How does a nanobody grip a surface where oily and charged groups sit side by side? This site, on a STAS/SEC14 domain-containing protein from Cytophagales, spreads tyrosines, leucines, aspartates and arginines across strands, loops and helices. A binder has to cover the nonpolar parts without stranding polar groups away from water or a partner.

The target sequence: MQTLFSSAYLYIYLHRTTHPTLELHWLDFVPSADFRACIDELMRLARAHQAKALIADNRLLRALRQADLQWSGDVVFRGLSELGGQRFAAVESLDAMNRMGVQALVATVIPDTALTSQFFTTIEEARAWATAPL

The starting nanobody: EVKLVESGGGLVQPGGSLRLSCAASGFTFNIIRMAWYRQTPGKQRDLVADIVKDVVLNYGDSVKGRFTISRDNTKNTVYLQMNSLKPEDTAVYYCTAVRRRPDSGFDVDESWGQGTQVTVSS

Here is the predicted structure of the unmutated complex.
């Protein structure tokens, strides 16, 4: 597992096992502009590595502004699907507002994409599912 | 400025255990990540484990299941419990802390301890 990005808000790791999988670790509350900058970097790396799966570790991520959440779903899920991505795994946030927001976002956007999504309570389960053979 | 002091290194036989500690002092308000790295002579430092708040992000592949990172946020101290030690675990172990710079949203400063020697030898 290789570290691709390190910042105050987000770490991004790469798994190279069966297919390229990006793993995101959100570290804390993130202001709107910084959140969007992190998402732009994620998509740059997803394109560069031809990511087939995405793991979002949201355990420490707090509630997001609705506009940021919606924007991120449009950019990430549709963008990953267009790149040939197939899986989105989320480790659920400890923050109930974030959990509800991300669940609603996934239910709204994922059906319009080629992605399959699943929620987990542990990072180990999310890794096993996302990196399993396609 | 953050000062890191490691302790708990030493000589141990294969199969033995050690517990490393790293206490952070000084300007610790914005510490977001603490980690253990190790380095053998002539090689680069390798990530052993890292932790943000009480969430472990990763373990190095060679230490998974044998080492455990933990953190006491009330004392700004991170620990590394090392079990089933092997000769290949012999290294200098470094503690790091990453803190948010107050004047930048993304930028971080990283502080390093002086290191503590761990030697696994029969």

Every structure and outcome here came from computation, and no affinity was measured. Residues are numbered sequentially along each chain, without an antibody scheme. Each step made replacements in the template, the best binder so far, and was compared with it.

Predicted binding after D50R/R100T/G105K/V108W was far weaker. In the template, Asp50 hydrogen-bonded to target Tyr13, Arg100 and the Gly105 backbone bonded to target Tyr9, and Val108 lay against target Ser7 and Ala8. The variant could not be placed reliably. Reversing a charge, removing a hydrogen-bond donor and adding bulk could each have contributed.

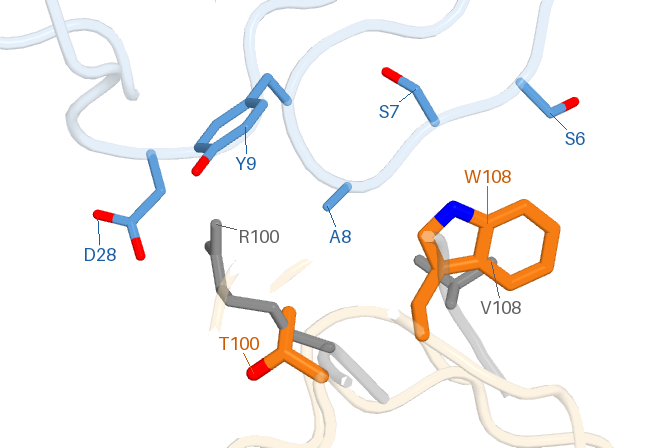
V108W and R100T near target Ser7, Ala8 and Tyr9, with old side chains gray, new ones orange and target residues blue. Here and below, any dashes link polar atoms that lie close in one sampled model; the text counts only contacts that most of the models share.

With V98R/R100I/G105V introduced, modelled affinity fell sharply, leaving no dependable complex. Binder Val98 had only grazed target Tyr11, while Arg100 had rested on target Ala8 and Tyr9. Isoleucine cannot supply arginine's side-chain hydrogen bond, and replacing glycine may have restricted the binder's CDR3 loop.

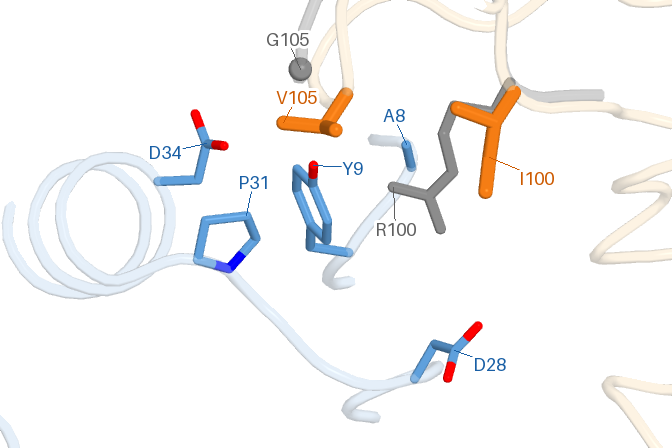
G105V and R100I beside target Ala8, Tyr9 and Asp34.

Variant D54G/V56S/N58I/F106I showed a predicted gain in affinity and became the template. In CDR2, Ser56 settled against target Leu60, and position 58 traded target Met1 for His25, while Gly54 had no lasting contact. In CDR3, Ile106 kept phenylalanine's backbone hydrogen bond to target Ala8 and its packing on Tyr9, Asp34 and Ala37, exchanging Ser7 and Cys38 for Phe5. An aromatic ring was apparently dispensable there. Binder Arg33 and Tyr37 also gained hydrogen bonds, and Lys53 no longer sat near the like charge of target Arg62. No single replacement could be credited.

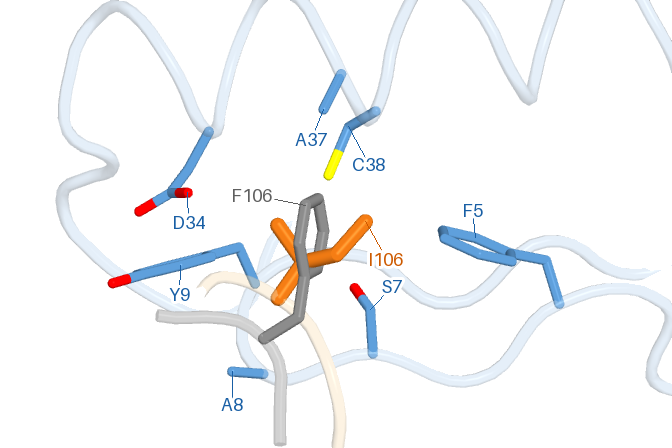
F106I among target Phe5, Tyr9, Asp34 and Ala37.

Variant I58D/V98D/G105F/I106P was computed to be strongly affinity-lowering, with no trustworthy bound structure. Proline lacks a backbone NH, so it may have broken the main-chain pairing of binder Ile106 with target Ala8. Aspartate also put a charge where binder Ile58 had covered target His25.

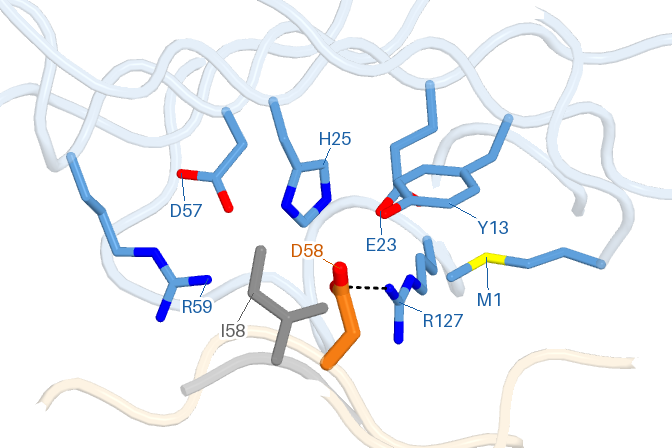
I58D with target Tyr13, Glu23, His25 and Asp57.

With V55D/L57I in place, predicted binding rose, and both replacements were carried forward. The contacts did not explain why. Position 55 had no steady partner before or after, and position 57 still only brushed target Arg59. The binder even lost Val52's packing on target Leu27 and a salt bridge from Lys64 to target Glu124.

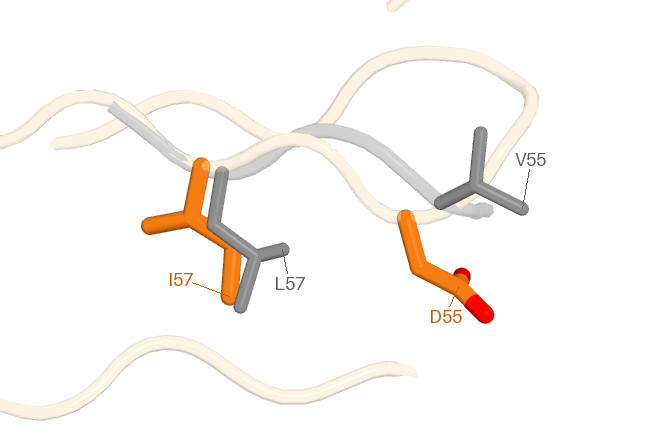
L57I and V55D, with no target residue near enough to draw.

V52I/S104G rendered the binder far less potent in the prediction, and its position on the target became uncertain. Binder Val52 had lightly touched target Leu27 and Leu60, and Ser104 had no consistent contact, so the interface offered little explanation for so large a loss.

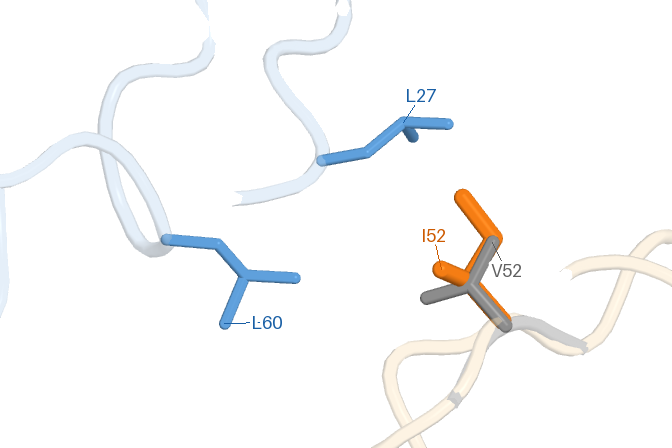
V52I beside target Leu27 and Leu60.

Expected binding after I32V/R33Y/D50A/R100S was much weaker, and no convincing complex emerged. Binder Arg33 and Asp50 had both hydrogen-bonded to target Tyr13, Arg100 had bonded to target Tyr9, and Ile32 had covered target Ala8. The step probably disturbed the polar contacts at both tyrosines at once.

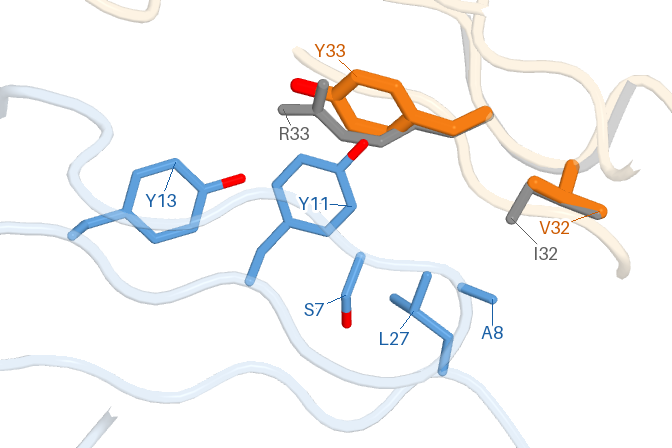
R33Y and I32V near target Ala8, Tyr11 and Tyr13.

With D55V/I58D/V98L/I106G introduced, computed affinity dropped steeply, and the binder found no reliable placement. Glycine removed the side chain that had nestled against target Phe5, Tyr9 and Asp34, and may have loosened CDR3. Aspartate again replaced the nonpolar partner of target His25, another plausible cost.

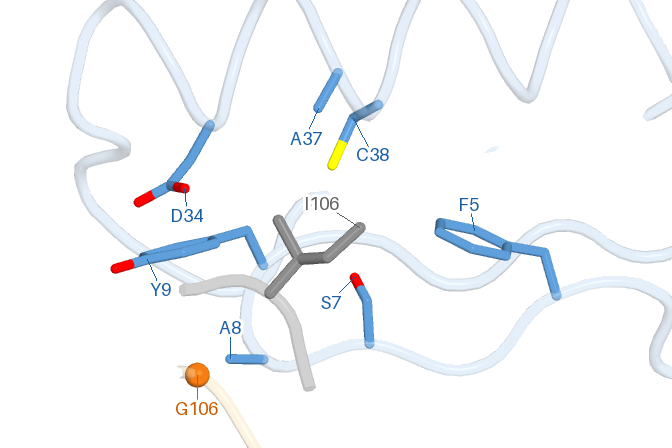
I106G among target Phe5, Ala8, Tyr9 and Asp34.

Variant F29S/V52I showed a predicted loss in affinity. Binder Ile52 made fuller contact with target Leu27 than valine had, and position 29 had no steady target contact either way. Phe29 may have supported the fold of CDR1, although this pair could not separate the two effects.

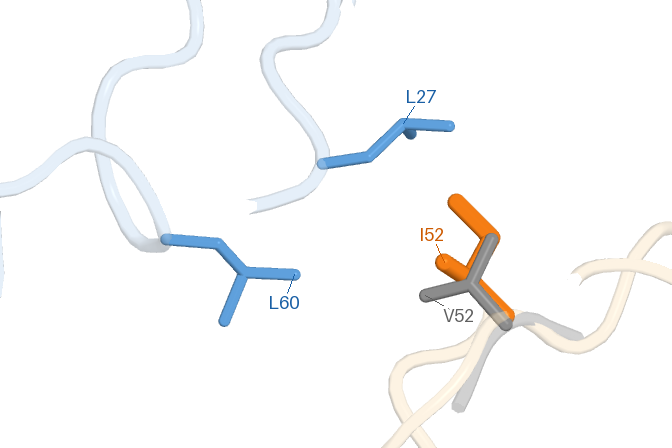
V52I with target Leu27 and Leu60.

Variant R33E/V108Y was modelled as severely affinity-lowering, without a credible bound arrangement. Glutamate reversed the charge of binder Arg33, which had lain on target Tyr11 and bonded to Tyr13. Tyrosine may also have been too large for Val108's place against target Ser7 and Ala8.

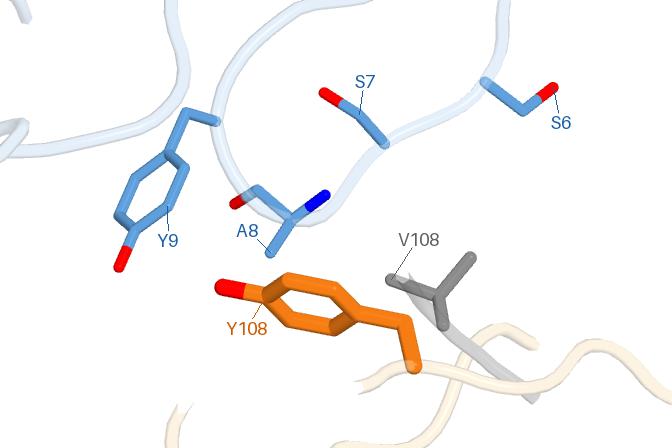
V108Y beside target Ser6, Ser7, Ala8 and Tyr9.

With F29S/V52I/D107S in place, predicted binding fell a long way. Binder Ile52 again met target Leu27, and neither serine held a target contact. The loss exceeded that of F29S/V52I, pointing to D107S in this background. Since binder Asp107 had no steady target partner either, it may have helped shape CDR3.

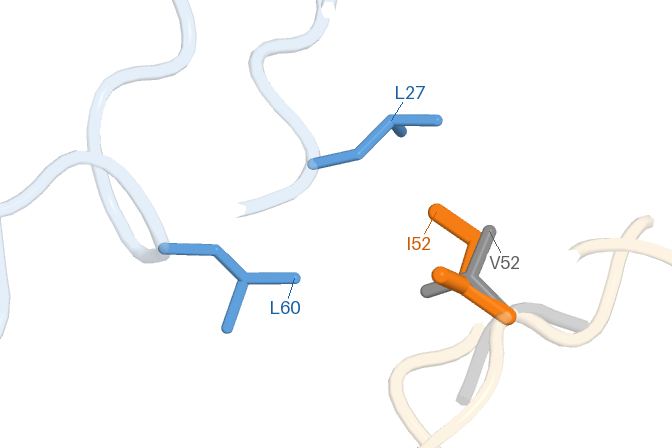
V52I next to target Leu27 and Leu60.

I32F/S56D/Y59E/V108F left the binder much less potent in the model, with no well-defined complex. Two large rings replaced compact side chains that had met target Ala8, perhaps crowding that loop. Two acids also arrived in CDR2, where Ser56 had touched target Leu60 and the Tyr59 backbone had bonded to target Arg127.

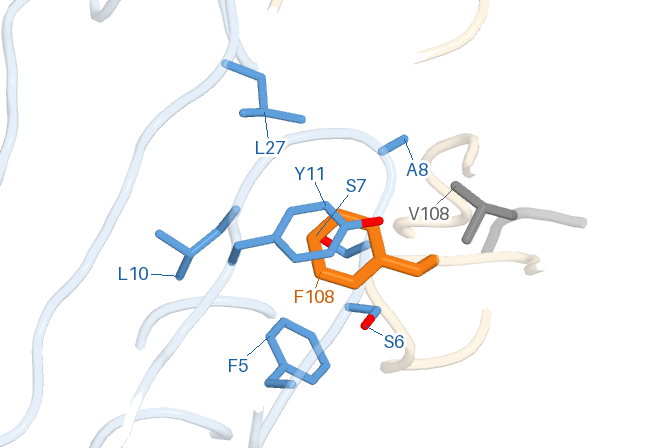
V108F near target Phe5, Ser7, Ala8 and Tyr11.

Predicted binding after V52I/D103S/S104G was stronger, and this variant became the template. Binder Ile52 now leaned on target His25, Ile32 reached target Leu27, and Asp50 added packing on target Tyr13. Binder Arg33 switched its hydrogen bond from target Tyr13 to Thr3, while Tyr37 and Gln44 lost theirs. V52I/S104G had fared badly on the same template, so D103S made the difference in this combination. Neither position 103 nor 104 held a target contact, suggesting an indirect effect through loop shape or charge.

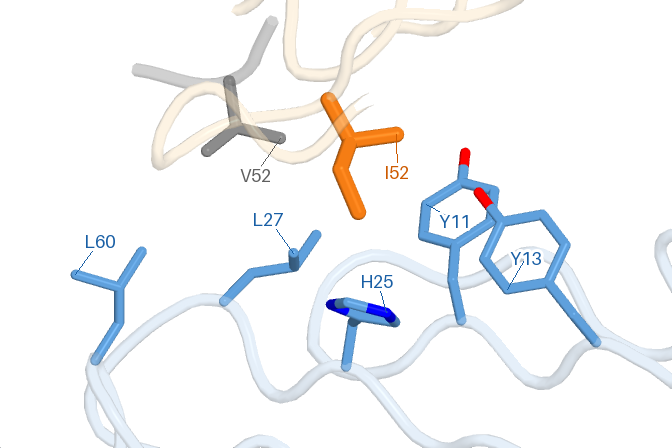
V52I among target Tyr13, His25, Leu27 and Leu60.

With S56I/I58D/I106G/D107G introduced, expected affinity plunged, and no bound structure could be trusted. In the template, Ser56 hydrogen-bonded to target His25 and Arg59, Ile58 rested on target Met1 and Tyr13, and Ile106 on target Tyr9 and Cys38. Losing a hydroxyl and two nonpolar side chains probably weakened the hold of both loops.

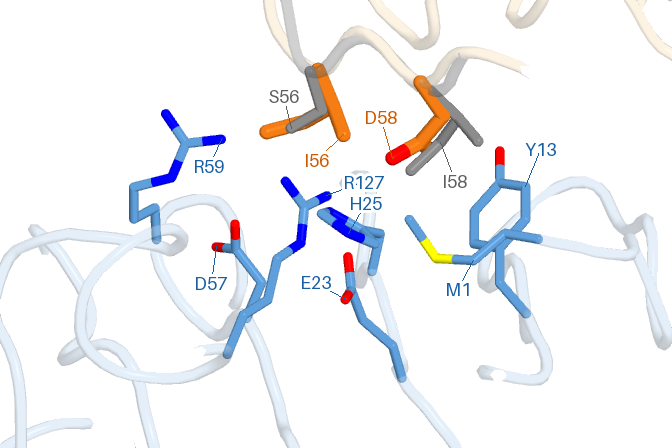
I58D and S56I near target Met1, Tyr13, His25 and Arg59.

Variant I52Q/S56K showed a large computed loss in affinity and could not be positioned with confidence. Both original residues had contacted target His25. Glutamine made a nonpolar contact polar, while lysine replaced a small hydrogen-bonding group with a long positive one that target Arg59 may have repelled.

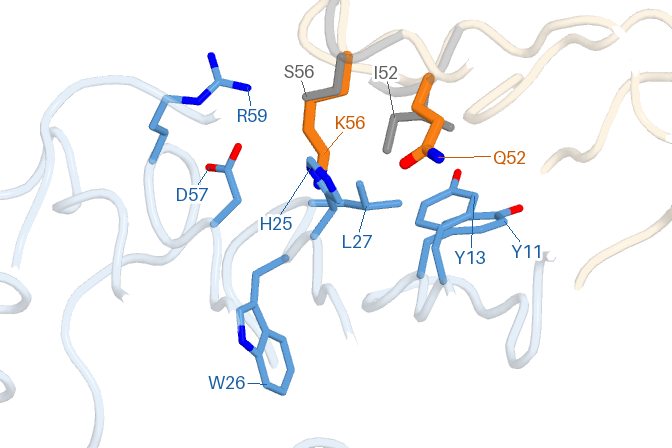
S56K and I52Q beside target His25, Leu27 and Arg59.

The best design carried V52I/D54G/V55D/V56S/L57I/N58I/D103S/S104G/F106I. It was predicted to bind far better than the starting nanobody, with a confidently modelled interface.

Its sequence: EVKLVESGGGLVQPGGSLRLSCAASGFTFNIIRMAWYRQTPGKQRDLVADIIKGDSIIYGDSVKGRFTISRDNTKNTVYLQMNSLKPEDTAVYYCTAVRRRPSGGIDVDESWGQGTQVTVSS

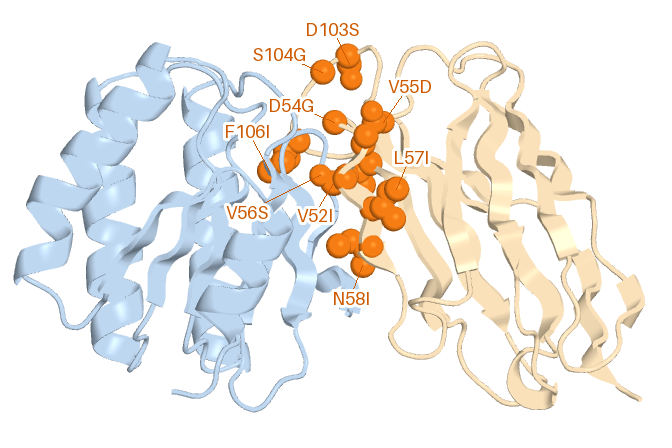
The final complex, with the target pale blue, the binder pale orange and side chains changed from the start as orange spheres.

The predictions favored compact, branched nonpolar side chains at five binder positions: Ile32, Ile106 and Val108 around the target's Ser7 to Tyr9 loop, Ile52 on target His25, and Ile58 on target Met1 and Tyr13. Position 106 also supplied a backbone hydrogen bond to target Ala8. Polar binder residues completed the interface, with Arg33 bonding to target Thr3, Asp50 to target Tyr13, and a small Ser56 to target His25 and Arg59. Lys53 and Arg100 both formed salt bridges with target Asp28.

The predictions disfavored variants with aromatic bulk at binder positions 32 or 108, glycine or proline at 106, aspartate at 58, larger or charged replacements for Ser56, or the loss of Arg33, Asp50, Arg100, Gly105 or Asp107. Those replacements came in groups, so most are suspects rather than established causes. Loop residues without target contacts also mattered, and are best judged in combination.